# Nanobody edits against a sponge death domain protein

The target is a death domain-containing protein from the sponge Amphimedon queenslandica. The site is a mostly helical surface, with hydrophobic side chains among charged ones and a loop alongside.

Target sequence: MAATHSNGSELTIQDLALVETVLKEAMFGPVSWEQLGLALGIYITTLNVIEKEKGDSTDYLRKTLQQWLNKVDKVKDTRWPTLIKAVRSTGDNAAADRMPNAIKKHRKGIRIYIDRICQKNE

Starting nanobody: QVQLQESGGGLVQAGGSLRLSCAASGNTYLFVNVGWYRQAPGKEREFVAAILFSGIILYADSVKGRFTISRDNAKNTVYLQMNSLKPEDTAVYYCASDFERYWGQGTQVTVSS

Backbone model:
């Protein structure tokens, strides 16, 4: 049984749930979804379409992250440092400061899980 | 909290196929690092397959090449395609999310010879 994950790889749409979890654990406020989208390179016209959909700020944040992970508009990359920098640019320095530890925790959890499953797989 | 519901189990002859589904509702951001497990009567629960974030996929050696795990993010659903089924695959199949934190109720798979 083998698993591989490159730490230098860009995040993809498959990582949406992880990105949401990291932001929630970092206590990033979903109300800043539009400011985050702009900082990530998403056009205001794209964000205006999202705002017209049914939902609340959490739904809008999820949809904004989907656009980022799909690299729409002026999005240049989908790497963790880029997201942290964008969170900081919304003025939420505390959330940005908490993100590296949240990311590290999840990476450690995956390693622990894989090790345990591979050892128990007789 | 996230709620998981398995479906797709049933009775099938050896050599046949089934597709199991694990659908999530509630706080679906918790529907990450999803695994399938199975438990036959009188045996310990065992790992079958997992789909982790960043596309990491794991299979138990006993199912490798016969089972395929996949995910549909739009439907918040994870699938287990089970081909070339054997009587030894008979078990209750469970899905779990966030590694093994949240569990479904299970679905029975019975493979007759």
């Amino acid at each position: 049984m083998a698993a591989t994950h490159s730490n230098g790889s860009e995040l993809t749409i498959q990582d949406l749930a992880l990105v949401e979890t990291v932001l929630k654990e970092a206590m990033f406020g979903p109300v800043s979804w539009e400011q985050l989208g702009l900082a990530l390179g998403i056009y205001i016209t794209t964000l205006n379409v999202i705002e017209k959909e049914k939902g609340d700020s959490t739904d809008y944040l999820r949809k904004t992250l989907q656009q980022w992970l799909n690299k729409v508009d002026k999005v240049k990359d989908t790497r963790w440092p880029t997201l942290i920098k964008a969170v900081r640019s919304t003025g939420d320095n505390a959330a940005a400061d908490r993100m590296p530890n949240a990311i590290k925790k999840h990476r450690k959890g995956i390693r622990i899980y894989i090790d345990r499953i591979c050892q128990k797989n007789e | 909290q996230v709620q998981l519901q398995e479906s797709g189990g049933g009775l099938v002859q050896a050599g046949g196929s089934l597709r199991l589904s694990c659908a999530a509702s509630g706080n679906t951001y918790l529907f990450v690092n999803v695994g399938w497990y199975r438990q036959a009567p009188g045996k310990e629960r065992e790992f079958v397959a997992a789909i982790l974030f960043s596309g990491i996929i794991l299979y138990a050696d006993s199912v490798k090449g016969r089972f395929t795990i996949s995910r549909d993010n739009a439907k918040n659903t994870v699938y287990l395609q089970m081909n070339s089924l054997k009587p030894e695959d008979t078990a209750v199949y469970y899905c779990a999310s966030d590694f093994e934190r949240y569990w479904g109720q299970g679905t029975q798979v019975t493979v007759s010879s």

Numbering is sequential along each chain, with no antibody scheme. All structures and outcomes here are model predictions, so experiments might disagree.

## CDR1 and CDR2 contacts

Trial 1, Tyr29→Asn, comes out behind the starting design in the prediction. Both side chains allow a backbone hydrogen bond to target Thr21, but Asn packs on Thr21, whereas the longer Tyr reaches target Lys24. That reach may be useful.

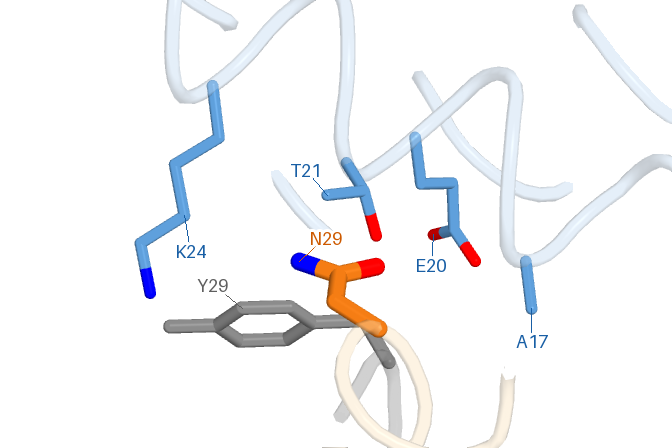
Tyr29→Asn near target Thr21 and Lys24, with the old side chain gray, the new one orange and target residues blue. Here and below, any dashes link polar atoms that lie close in one sampled model; the discussion ignores those that don't recur across predictions.

Trial 2, Phe53→Ala, is predicted to stabilize the complex. Ala keeps the contact with target Leu18 and gives up His106 and Ile110. Binder Asn73 gains a hydrogen bond to the target's Ile13 backbone, while contacts with the target's N-terminus disappear. Removing the ring may let the loop settle differently. Ala53 is carried forward.

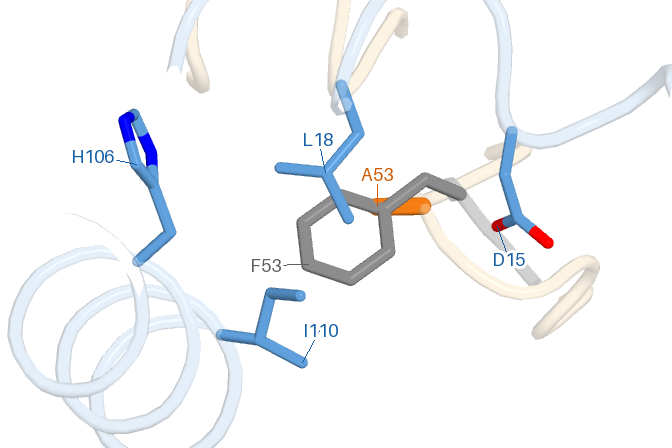
Phe53→Ala beside target Leu18, His106 and Ile110.

## The CDR3 charge and the neighboring loops

With Glu100→Gln, trial 3 is expected to be a far weaker binder than the best design so far. Glu forms a salt bridge with target Arg116, and the Gln variant cannot be placed reliably. The two side chains are similar in size, which points to the charge as important.

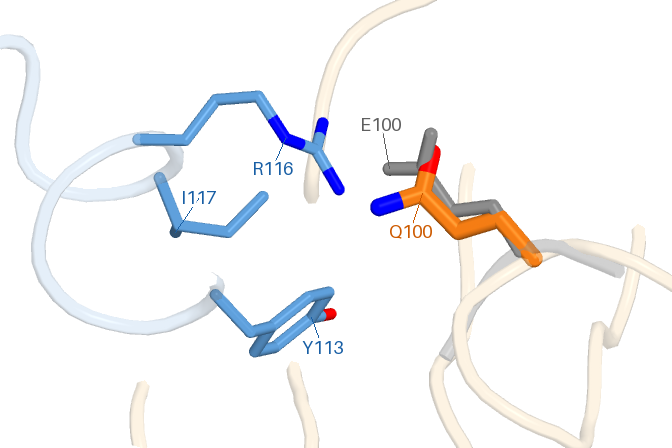
Glu100→Gln, overlaid on the earlier pose, near target Tyr113, Arg116 and Ile117.

Trial 4, Tyr29→Arg + Ala53→Ser, falls far behind in the prediction. Arg keeps the backbone bond to target Thr21 but brings a positive charge close to target Lys24. Ser, like Ala, rests on target Leu18. Repulsion is a plausible cause, though a hydroxyl against leucine could also cost something.

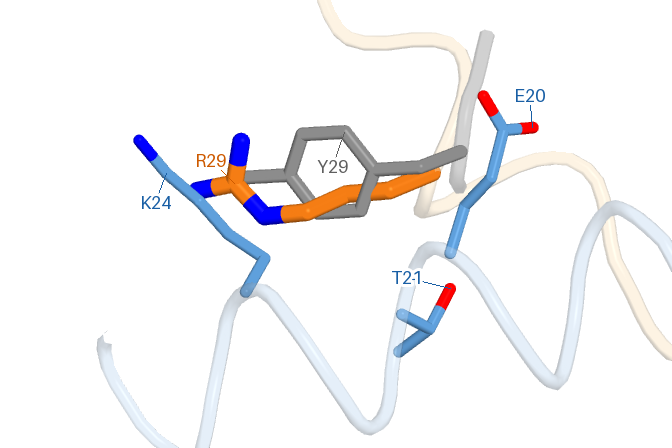
Tyr29→Arg near target Glu20, Thr21 and Lys24.

## CDR2 and the patch around target Trp80

In trial 5, Ser54→Trp + Tyr59→Val is superior by the score. Trp retains Ser's backbone hydrogen bond to target Asp15 and adds packing on Leu18, Trp80, Ile103, His106, Arg107 and Ile110. Position 59 has no consistent target contact either way. The broad indole probably drives the gain, although the edits are tested together. Both are kept.

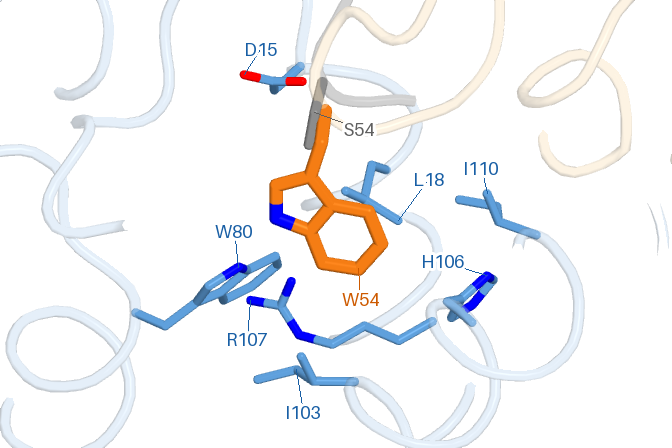
Ser54→Trp among target Leu18, Trp80, Ile103, His106, Arg107 and Ile110.

Gly55→Asn, in trial 6, gives what is expected to be a stronger binder. Gly only grazes target Asp15, while Asn supplies a polar side chain that lies against target Gln14. It joins the best design so far.

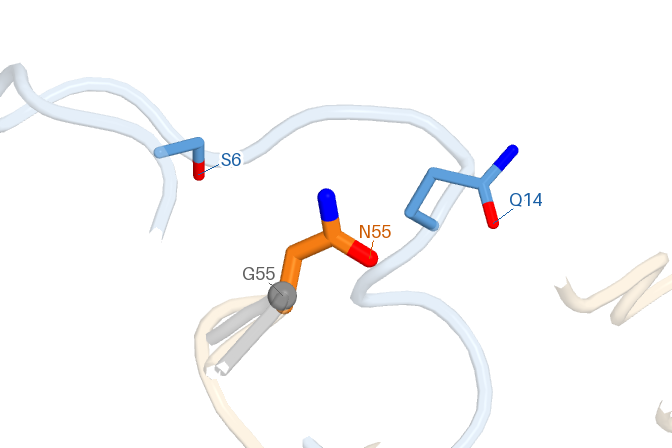
Gly55→Asn near target Ser6 and Gln14.

Trial 7, Ala50→Leu + Trp54→Tyr, is predicted to destabilize the complex. Tyr hydrogen-bonds to target Trp80 and Arg107 and reaches Leu11, but no longer packs on Trp80, Ile103 or His106. Leu50 adds target Ile117 to its Tyr113 contact, while binder Leu58 loses Tyr113. The new bonds apparently do not offset the altered packing, and either edit could be responsible.

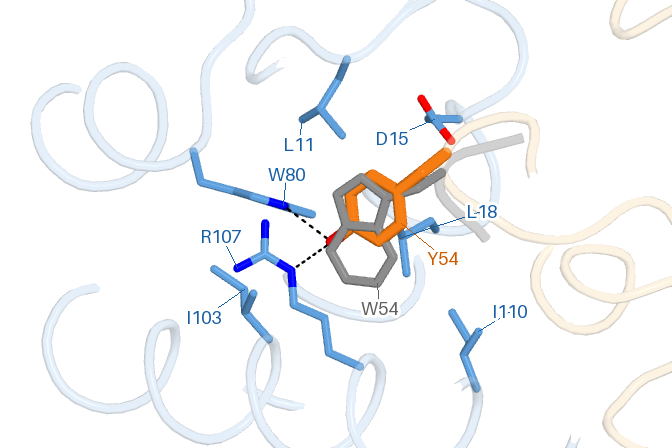
Trp54→Tyr near target Leu18, Trp80, Ile103 and Arg107.

Trial 8, Asn55→Leu, is inferior by the score. Both residues pack on target Gln14, so the contacts do not explain the difference. Asn may better suit this polar spot, or tolerate a loop shape that Gly also allows.

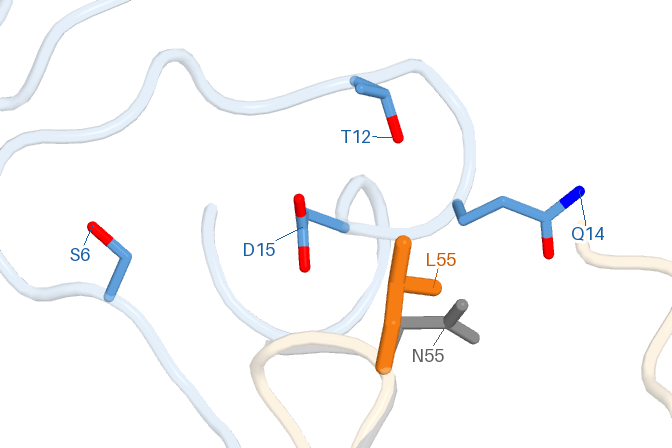
Asn55→Leu beside target Gln14 and Asp15.

## The helix carrying target Ile110 and Arg116

For trial 9, Asn33→Phe + Glu100→Asp, the prediction is a much weaker binder. Phe packs on target His106 and Ile110, where Asn only brushes Ile110. Asp keeps the negative charge but loses the salt bridge to target Arg116, presumably because it is too short. That fits the Gln result, though Phe33 may share the blame.

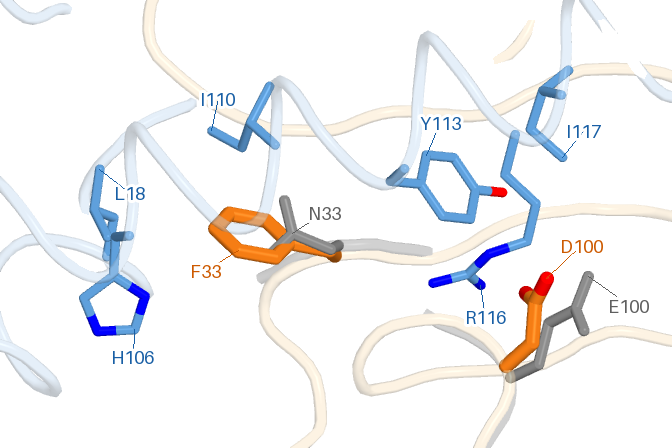
Asn33→Phe + Glu100→Asp near target His106, Ile110 and Arg116.

Trial 10, Trp54→Phe, comes out behind in the prediction. Phe keeps much of the packing but misses target Trp80 and Ile103, and binder Asn55 leaves target Gln14. New hydrogen bonds to the target's N-terminus do not make up for it. This single edit suggests that the larger indole fills the patch better.

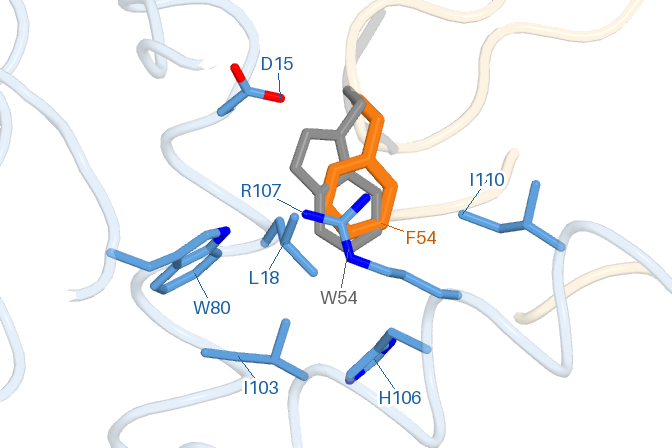
Trp54→Phe facing target Leu18, Trp80, Ile103 and Ile110.

Leu52→Gly + Trp54→Phe, trial 11, is predicted to destabilize the complex severely. Gly loses Leu's packing on target Tyr113 and Ile114, while Phe lacks the Trp80 contact and the backbone bond to Asp15. The drop exceeds that of Phe54 alone, implying that Leu52 provides valuable hydrophobic cover.

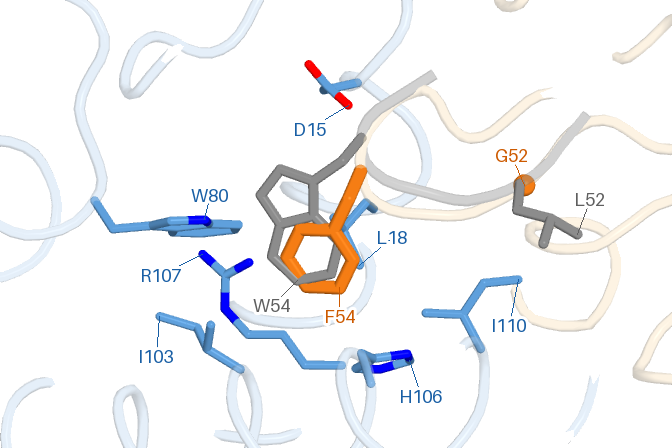
Leu52→Gly + Trp54→Phe near target Leu18, Trp80 and Ile110.

Trial 12, Trp54→Lys + Ile56→Gln, is far inferior by the score. Lys forms a salt bridge with target Asp15 but abandons the patch Trp covered, and Gln, like Ile, only skims target Ile110 and Ile114. The nanobody shifts, and its Ala53 and Asn55 lose their contacts. An ion pair seems a poor substitute for broad packing.

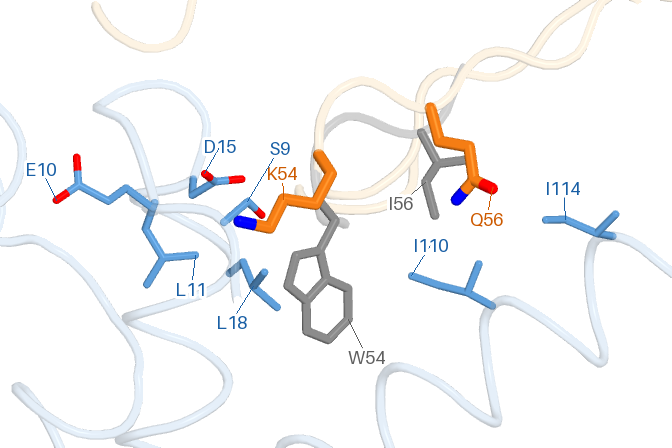
Trp54→Lys + Ile56→Gln near target Asp15, Leu18, Ile110 and Ile114.

## CDR1 between the target helices

Trial 13, Asn33→Ile, is expected to be a weaker binder. Ile packs on target Ile110 more fully than Asn does, but binder Asn73 loses its hydrogen bond to the target's Gln14 backbone, as it also does in trial 9. Extra bulk may disturb the fit, though the contacts give no firm explanation.

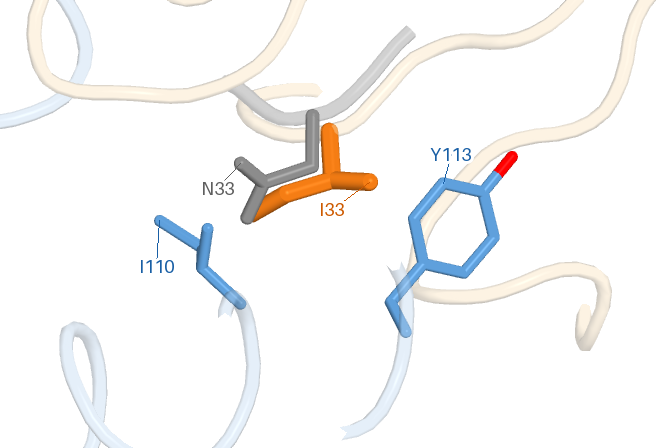
Asn33→Ile near target Ile110 and Tyr113.

Trial 14, Val32→Leu + Val59→Phe, comes out ahead in the prediction. Leu keeps Val's packing on target Ala17 and Leu18 and extends it to Thr21, while position 59 still has no consistent contact. The hydrogen bonds from binder Trp54 to target Asp15 and from binder Asn73 to target Gln14 disappear, so neither looks essential. Leu's reach may explain the gain, but it is not isolated. Both edits are carried forward.

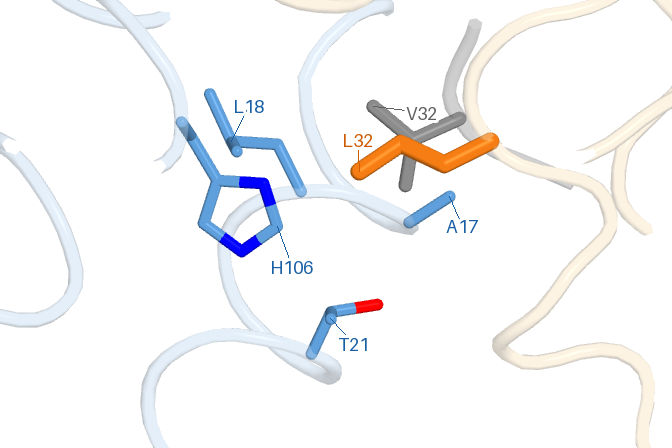
Val32→Leu against target Ala17, Leu18 and Thr21.

Leu32→Tyr, in trial 15, is predicted to destabilize the complex. Tyr keeps target Thr21 and reaches His106 but gives up Ala17 and Leu18. Although binder Tyr29 and Trp54 regain backbone hydrogen bonds, the ring seems to fit less well than an aliphatic side chain.

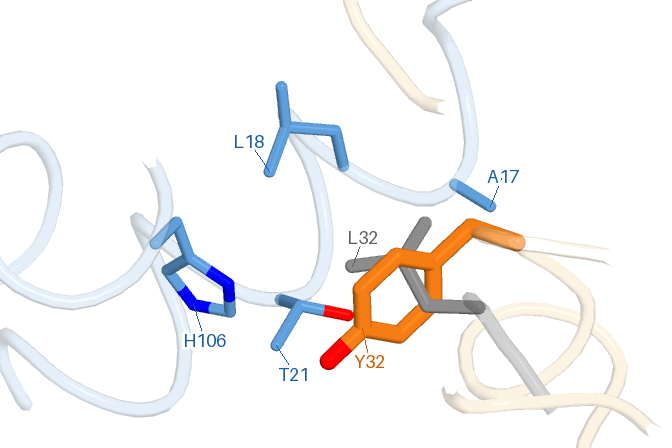
Leu32→Tyr near target Ala17, Leu18, Thr21 and His106.

Trial 16, Tyr29→Phe + Asn33→Gln, is inferior by the score. Gln packs on and hydrogen-bonds to target Tyr113, but Phe hardly meets target Thr21 and loses the Lys24 contact that Tyr makes. Either that loss or the larger residue at 33 could account for the result.

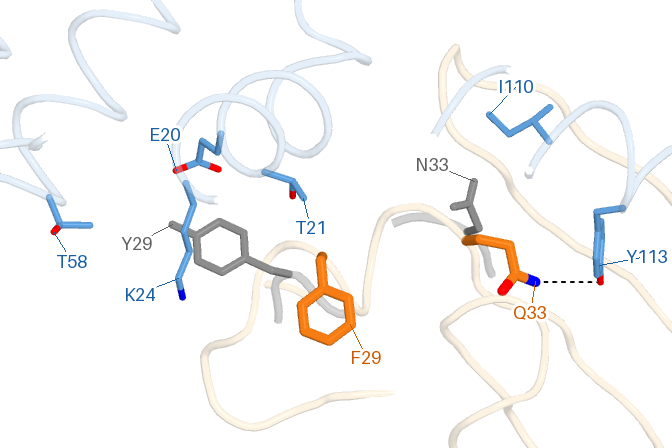
Tyr29→Phe + Asn33→Gln near target Thr21, Lys24, Ile110 and Tyr113.

## The whole interface

The best design overall comes from trial 14 and carries Val32→Leu + Phe53→Ala + Ser54→Trp + Gly55→Asn + Tyr59→Phe. It comes out far ahead of the start in the prediction, with a confidently modelled interface.

Final nanobody: QVQLQESGGGLVQAGGSLRLSCAASGNTYLFLNVGWYRQAPGKEREFVAAILAWNIILFADSVKGRFTISRDNAKNTVYLQMNSLKPEDTAVYYCASDFERYWGQGTQVTVSS

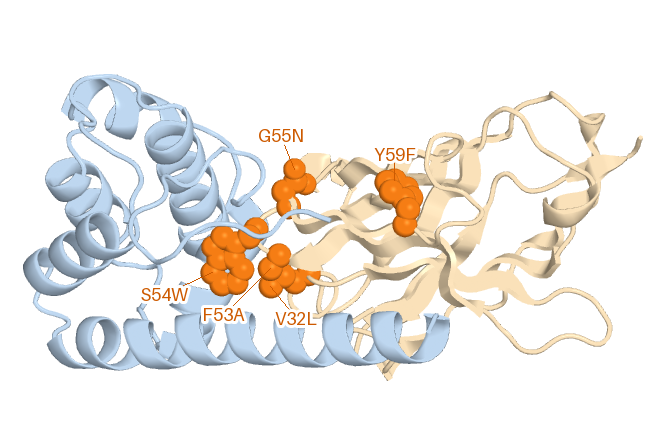
The final complex, with the target pale blue, the binder pale orange and side chains that differ from the start as orange spheres.

The predictions favor broad hydrophobic packing supported by a well-placed charge. On the binder, that means Trp54 across the target's Trp80 patch, Leu52 against Ile110, Tyr113 and Ile114, and Glu100 with the charge and length to reach Arg116. Binder Tyr37 and Phe99 also engage target Tyr113, but neither is varied.

Around target Leu18 and Thr21, the predictions prefer a small Ala53, an aliphatic Leu32 and Tyr29, which also reaches Lys24. Asn is the favored residue among those tried at binder positions 33 and 55. They argue against positive charge beside target Lys24, extra bulk at 33, a tyrosine ring at 32, and giving up the packing at 52 or 54, even in exchange for new polar contacts.